Designing a minibinder against a ParA family protein

This site on a ParA family protein from Cytophagales poses a mixed chemical problem: greasy side chains from helices and strands lie beside charged loops and exposed backbone. A binder has to cover the nonpolar surface while compensating any polar groups it takes away from water.

Target sequence: MKKLIFITQSKGGAGKSILSFLLAEKYKEAIILDMDDATKTTSLQLAYRKPLQITFLDSNNVIDRGLFNAFLEQISEAKAELIICDLGASISEQLPFYLSDVHEFLPHVLEELGIELQLYSIVGGANIFTQTMTYLDILVKSANGKFQLKVLKNEFYDFTSDQNQTLEKYGIKHNLEVIPFNISKDKNESTQNRIREVLKSGEGIANASIFSRMYFQNAIKNLAL

Starting design, a 93-residue minibinder: KELIGKKLKIKTYRNKNNEKKVKVSFIKIYEDKGKIKEDKFEIIFTIDEDEEKKDEQDKQKIELALLLFDAFMKVFSSDGGKSTFIIEIEEIE

Folding the sequences together gives this model.
Amino acid sequence: MKKLIFITQSKGGAGKSILSFLLAEKYKEAIILDMDDATKTTSLQLAYRKPLQITFLDSNNVIDRGLFNAFLEQISEAKAELIICDLGASISEQLPFYLSDVHEFLPHVLEELGIELQLYSIVGGANIFTQTMTYLDILVKSANGKFQLKVLKNEFYDFTSDQNQTLEKYGIKHNLEVIPFNISKDKNESTQNRIREVLKSGEGIANASIFSRMYFQNAIKNLAL
Amino acid sequence: KELIGKKLKIKTYRNKNNEKKVKVSFIKIYEDKGKIKEDKFEIIFTIDEDEEKKDEQDKQKIELALLLFDAFMKVFSSDGGKSTFIIEIEEIE
Repeated sequence: MKKLIFITQSKGGAGKSILSFLLAEKYKEAIILDMDDATKTTSLQLAYRKPLQITFLDSNNVIDRGLFNAFLEQISEAKAELIICDLGASISEQLPFYLSDVHEFLPHVLEELGIELQLYSIVGGANIFTQTMTYLDILVKSANGKFQLKVLKNEFYDFTSDQNQTLEKYGIKHNLEVIPFNISKDKNESTQNRIREVLKSGEGIANASIFSRMYFQNAIKNLAL
Repeated sequence: KELIGKKLKIKTYRNKNNEKKVKVSFIKIYEDKGKIKEDKFEIIFTIDEDEEKKDEQDKQKIELALLLFDAFMKVFSSDGGKSTFIIEIEEIE
């Protein structure tokens, strides 16, 4: 059974590239696909992992369903056992509509292909909570209980008490696992600058200073995925 | 903004690692309702010029990239007709 992970969120700045980085560091065996059709933050931060840059959007920036089907077929035939896709904003916006059309049969096709699809949707706090929760709600309803879906709580954002309660109740109501992630709790500017330097290096964490590396290693260890 | 220095850093990083990014594009040119249209897809992947140092994962990535390109090309080329197909291969920074 091959595992295929879609990191999906249409809101920019939600933390897709950070989550992609942590997963790539945790799962050294994964092949990383960068499907971001805008800025190339994930490809730059993950340069050391040599991501494939590809999209199944047509020239009108619309998901081509023929390409998507061909993509799944080639994933099923690949030797790799784990493939992580950082979806671009355009694909993320369209994915719920596609899933709503196909939720009755795509799970069976995926089983026949030997693919375990997991959808990871990021929720942020503070000023992006409403938008990221709205996307999650659209995705959950479109998936109609037919797809594995996990909520990634980006704790770089401060969640208000009401936001925490809303997310917790939502997760219980829809039987969703809510998994927190963050690189460092230390909001000190020097610490955050060192973290950004590691990310911008495109070299991963192996050659980072011991303190910077420990922040990432702890984040990876605590990532319950 | 933290992006100002990225171009210089990316260029130095690639030279240091003896790695090349390769872009392979498939371009379909066809007529639709009297208008010339262009559809394309592309894939970008990294190769290491030192073949003795390629590991199994690098081979799997390149194999997957070529499989995806071939499969996508077949989807685009299935129209039965009056299309021109162009394949471009370029080294990028």

All structures and binding effects here come from computer modelling, and none was measured. Each design edits the template, meaning the best design so far. The starting binder meets the target mainly through its second strand and second helix.

Q: What does p.Glu63Lys, in the binder's second helix, do?

A: It is predicted to be tolerated. Glu63 only grazes target Lys79, and the lysine finds no steady partner. Binder Leu64 loses contact with target Ile75, but the charge reversal seems to matter little. The template is unchanged.

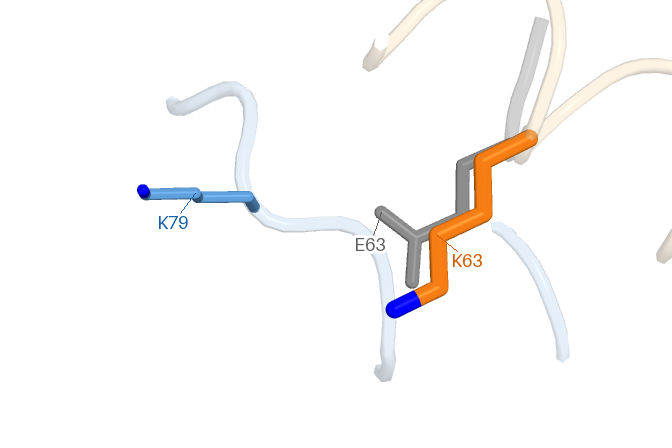
Binder p.Glu63Lys near target Lys79, with the old side chain gray, the new one orange and target residues blue. Throughout, dashed lines are the polar contacts of just the one model drawn; the text follows the consensus of the predictions, so the two can differ.

Q: How does p.Ile44Thr fare in the second strand?

A: It is expected to reduce affinity and is dropped. Both residues pack against target Gln53 and pair with its backbone. The losses lie elsewhere: the salt bridge from binder Glu19 to target Lys50, and binder Phe76's contact with target Leu67. The smaller, polar threonine may let the binder sit differently.

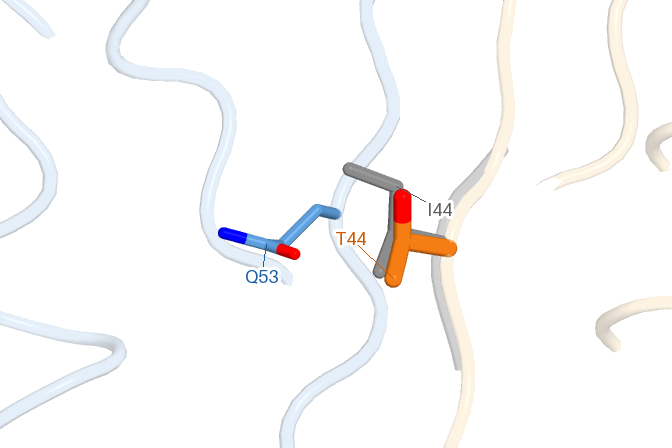
Binder p.Ile44Thr beside target Gln53.

Q: What follows from p.Phe72Trp in the second helix?

A: The edit is predicted to be advantageous, and this design becomes the template. Phenylalanine packs on target Ile54, Phe56, Leu67, Ala70 and Phe71. Tryptophan gives up Ala70 and Phe71 but hydrogen-bonds to the Leu67 backbone. Its ring NH plausibly suits a greasy patch with a carbonyl within reach.

Other shifts may contribute. Binder Lys37 gains a hydrogen bond to target Asn60, and binder Asp39 settles against the like-charged target Asp58, while binder Ile43, Leu64 and Ala65 lose some packing.

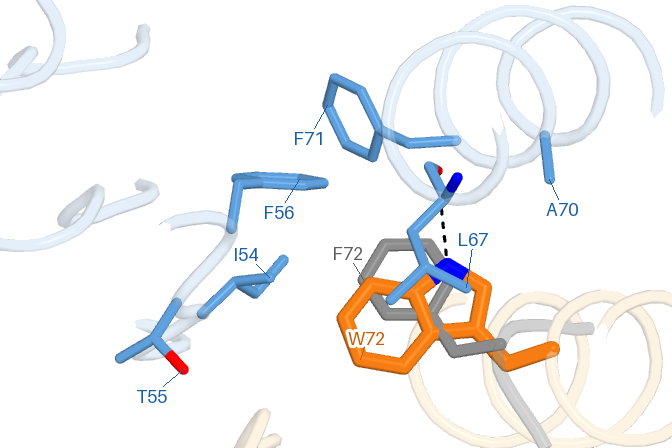
Binder p.Phe72Trp among target Ile54, Thr55, Phe56, Leu67, Ala70 and Phe71.

Q: What is the effect of p.Lys61Ala, also in that helix?

A: It is predicted to be severely damaging and is discarded. Lysine lies along target Ile31, Lys50 and Leu52 and hydrogen-bonds to the backbone of Arg49 and Lys50. Alanine has neither the reach nor the amine, which probably explains the loss, although the model cannot place this variant reliably.

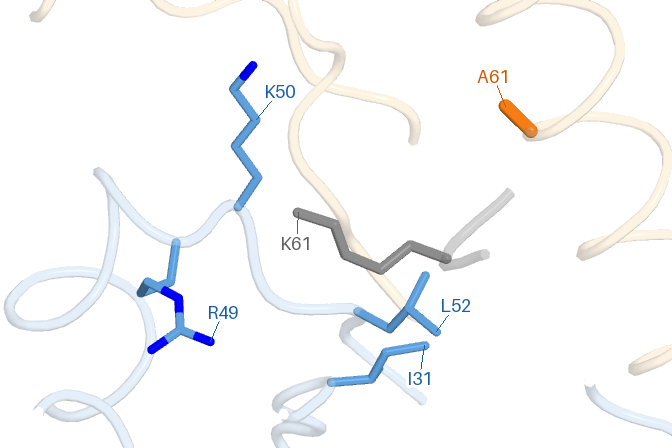
Binder p.Lys61Ala laid onto the template's pose, near target Ile31, Arg49, Lys50 and Leu52.

Q: How does p.Leu68Arg, further along the helix, compare?

A: A large drop in affinity is expected, so the template stays. Leucine rests on target Ile54 and Phe71, where burying a charge is likely to be costly. The variant's position on the target is uncertain, so its contacts are unknown.

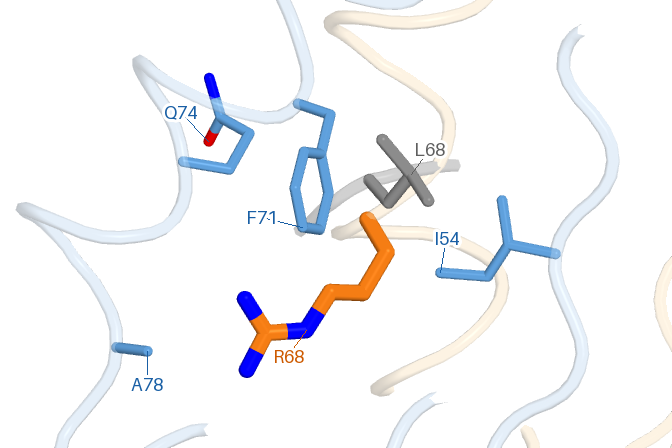
Binder p.Leu68Arg laid onto the template's pose, near target Ile54, Phe71, Gln74 and Ala78.

Q: What does p.Asp39Asn do in the second strand?

A: It is predicted to be harmful and is not kept. Asparagine preserves the packing on target Asp58 and the hydrogen bonds to Ser59, and removes the like-charge pairing with Asp58. However, binder Lys37 loses its hydrogen bond to target Asn60. Perhaps the aspartate helps position that lysine, outweighing any repulsion.

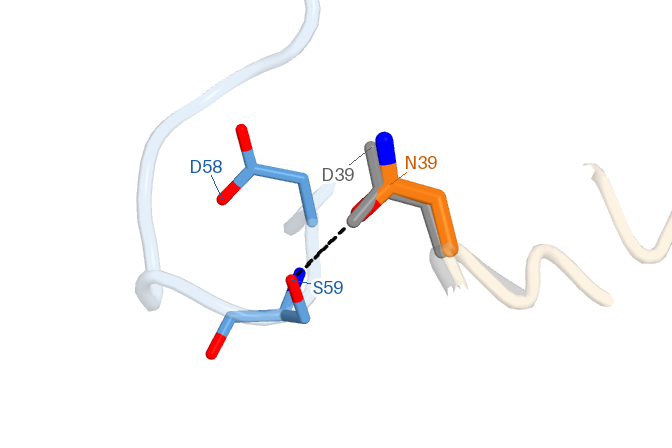
Binder p.Asp39Asn beside target Asp58 and Ser59.

Q: What about p.Glu42Asp in the same strand?

A: This edit is predicted to be harmless, leaving the template as it is. Both residues hydrogen-bond to target Thr55 through their backbone, so shortening the side chain leaves the pairing intact.

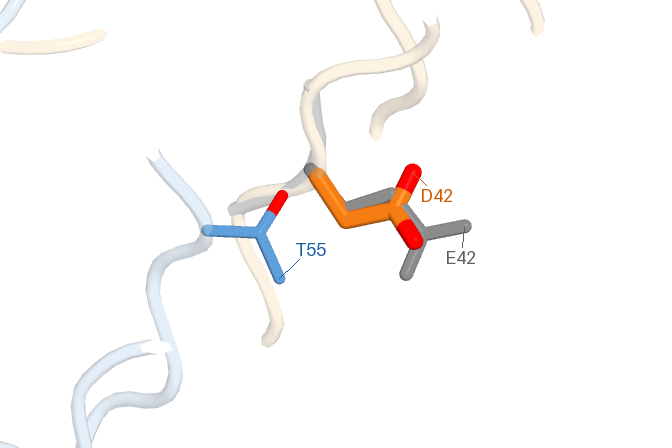
Binder p.Glu42Asp beside target Thr55.

Q: How does the strand respond to p.Lys40Pro?

A: The edit is expected to reduce affinity sharply and is dropped. Both residues merely brush target Thr55 and Leu57, and binder Gln57 even gains packing on target Ile31, so the contacts do not explain the loss. Proline lacks a backbone NH and may distort the strand.

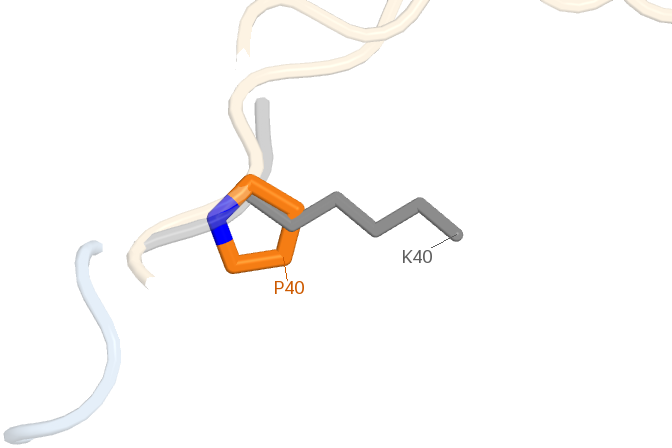
Binder p.Lys40Pro, with no target residue close enough to be drawn.

Q: What comes of p.Leu64Met in the second helix?

A: It is predicted to be damaging, and leucine stays. Leucine packs on target Leu52 and Ile75, while methionine also reaches Ile31, Leu33 and Ile83. Touching more residues does not guarantee a better fit: the flexible chain may cost more to immobilize, or crowd the pocket.

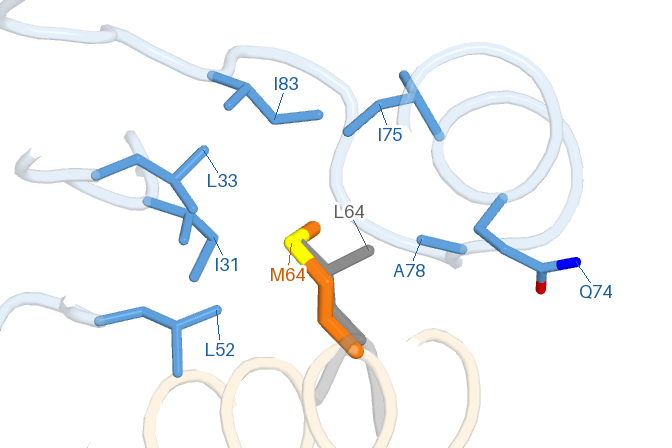
Binder p.Leu64Met among target Ile31, Leu33, Leu52, Gln74, Ile75, Ala78 and Ile83.

Q: How does p.Phe41His fare in the second strand?

A: It is predicted to be very harmful and is discarded. Phenylalanine packs on target Phe56, Leu57, Asp58, Asp64 and Leu67. Histidine keeps all but Asp58, and binder Gln57 gains contact with target Ile31. The similar contacts suggest that the smaller, more polar ring is a poor match for the hydrophobic part of this patch.

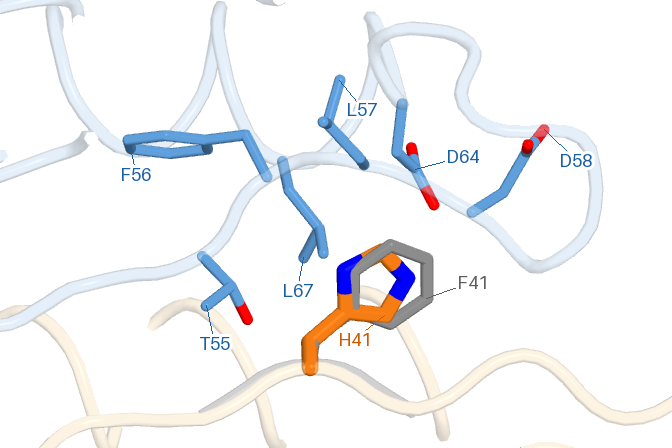
Binder p.Phe41His among target Thr55, Phe56, Leu57, Asp58, Asp64 and Leu67.

Q: What happens with p.Ile43Pro in that strand?

A: Affinity is expected to fall steeply, and the template stands. Isoleucine hardly touches target Gln53, but its neighbours, binder Glu42 and Ile44, pair with the target's backbone. Proline probably disrupts that pairing, though the model finds no dependable binding arrangement to confirm it.

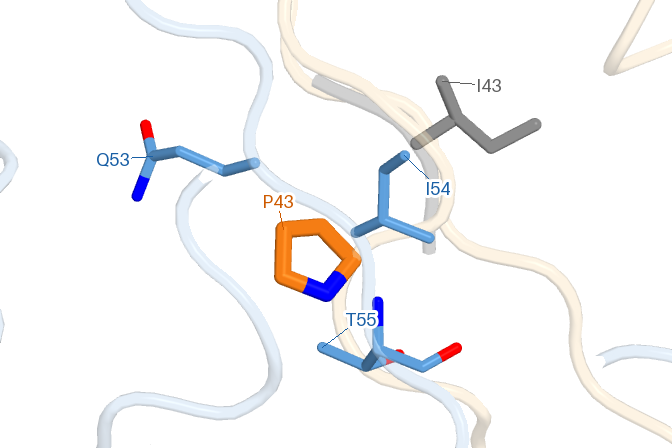
Binder p.Ile43Pro laid onto the template's pose, near target Gln53, Ile54 and Thr55.

Q: What does p.Leu67Arg do in the second helix?

A: It is predicted to be tolerated, without displacing the template. Like leucine, arginine packs on target Gln74, Glu77 and Ala78, and it adds a salt bridge and backbone hydrogen bond to Glu77. Binder Gln57 meanwhile loses its bond to the backbone of target Glu29. This polar surface seems to accept a charge, but water may compete away the benefit.

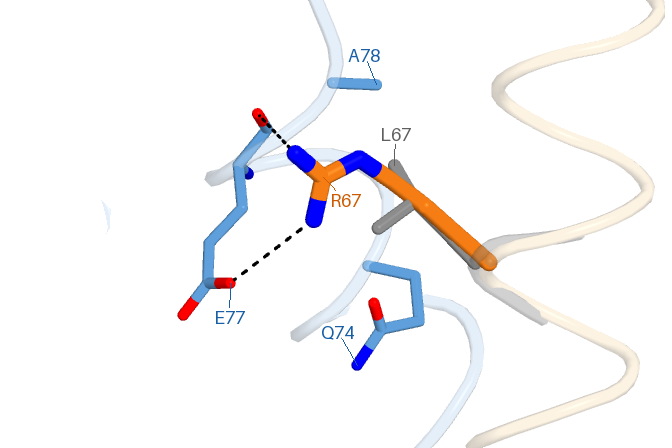
Binder p.Leu67Arg beside target Gln74, Glu77 and Ala78.

Q: And p.Val75Leu, later in the same helix?

A: Little change in affinity is expected, so valine stays. Either residue packs on target Leu67, and the extra carbon finds no new partner.

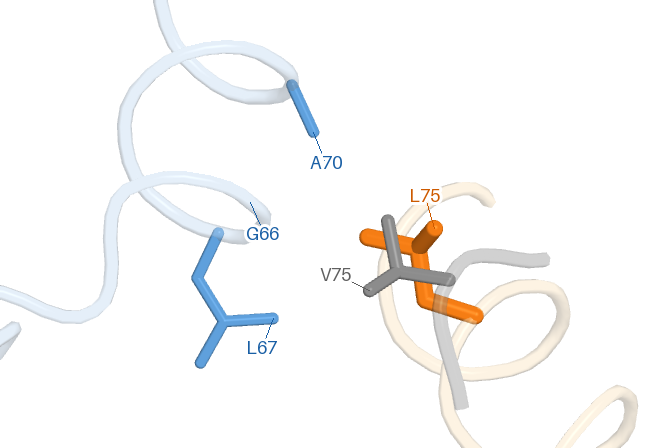
Binder p.Val75Leu near target Gly66, Leu67 and Ala70.

Q: What is the effect of p.Gly5Ala in the first helix?

A: It is predicted to be helpful and joins p.Phe72Trp in the template. Neither residue has a steady target contact. Elsewhere, binder Gln57 gains packing on target Ile31 and loses its hydrogen bond to the Glu29 backbone. Alanine favors helices more than glycine does, so a steadier fold is a possible explanation, which the contacts do not establish.

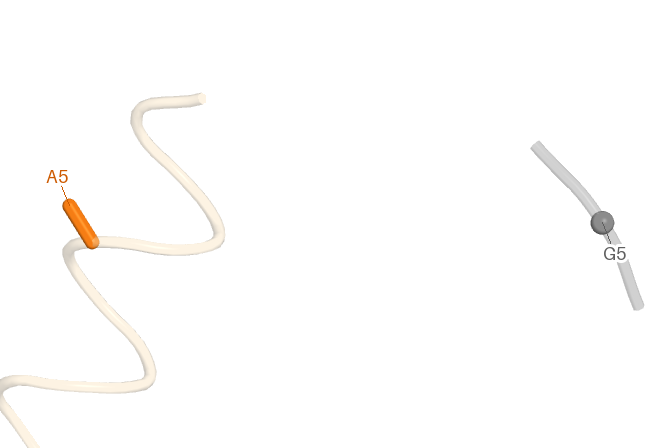
Binder p.Gly5Ala, with the old binder laid onto the new pose and no target residue close enough to be drawn.

Q: How does p.Glu38Lys fare in the second strand?

A: The charge reversal is predicted to be harmless but is not carried forward. Both residues only skim target Ser59, and binder Gln57 loses its packing on target Ile31 at no evident cost.

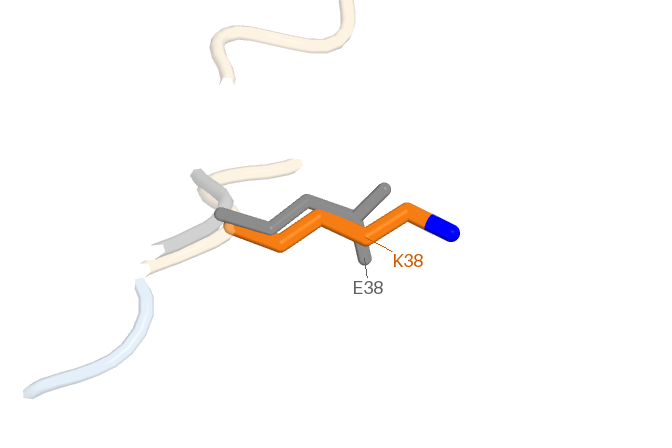
Binder p.Glu38Lys, with no target residue close enough to be drawn.

Q: What follows from p.Gln57Phe in the second helix?

A: It is expected to reduce affinity, so glutamine stays. Glutamine hydrogen-bonds to target Arg49 and the backbone of Lys28 and Ala30, and packs on Ile31. Phenylalanine cannot make those bonds, the likely cause, and only rests on Glu29. Binder Trp72 also loses its bond to target Leu67, and packing on target Gln74 passes from binder Leu64 to Leu68.

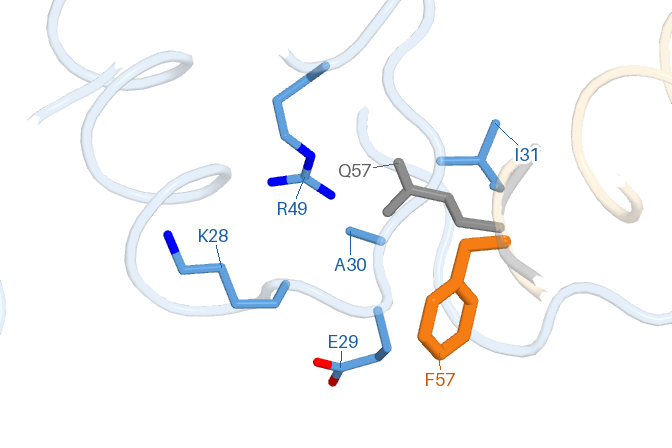
Binder p.Gln57Phe near target Lys28, Glu29, Ala30, Ile31 and Arg49.

Q: What does p.Glu42Gln do in the second strand?

A: It is predicted to be tolerated, and the template is unchanged. The backbone hydrogen bonds to target Thr55 persist without the charge. As with aspartate, the main chain appears to do the work.

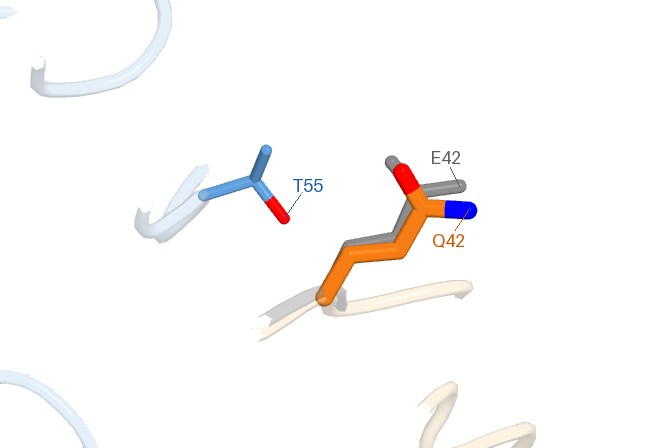
Binder p.Glu42Gln beside target Thr55.

The best design overall carries p.Phe72Trp and p.Gly5Ala. It is predicted to bind far better than the start, with a confidently modelled interface.

Final sequence: KELIAKKLKIKTYRNKNNEKKVKVSFIKIYEDKGKIKEDKFEIIFTIDEDEEKKDEQDKQKIELALLLFDAWMKVFSSDGGKSTFIIEIEEIE

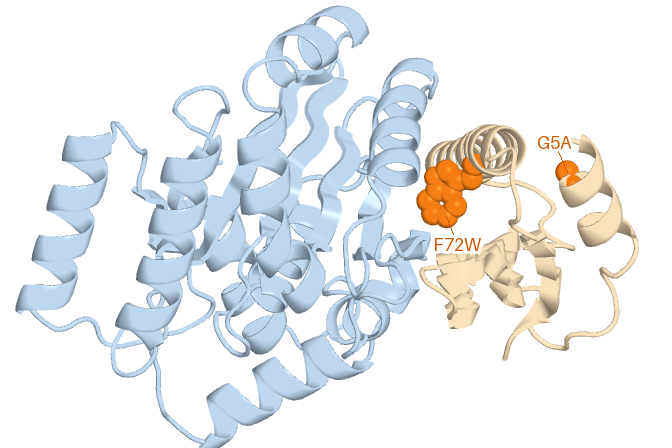
The final complex, with the target pale blue, the binder pale orange and the side chains that differ from the start as orange spheres.

Against this target, the predictions favor a hydrophobic core of binder Phe41, Leu64, Leu68 and Trp72 over target Leu52, Ile54, Phe56, Leu67, Phe71 and Ile75, with tryptophan adding a backbone hydrogen bond. Around it they favor polar side chains: binder Gln57 and Lys61 reaching target backbone near Lys28 and Arg49, and Asp39 at target Ser59. They also favor an unbroken strand pairing binder positions 42 and 44 with target Thr55 and Gln53, isoleucine over threonine at 44, and alanine at 5, away from the interface.

Binder positions 38, 42, 63, 67 and 75 accept the alternatives tried. The predictions argue against proline in the pairing strand, histidine at 41, methionine at 64, a charge at 68, neutralizing Asp39, and removing the hydrogen-bonding groups at 57 and 61.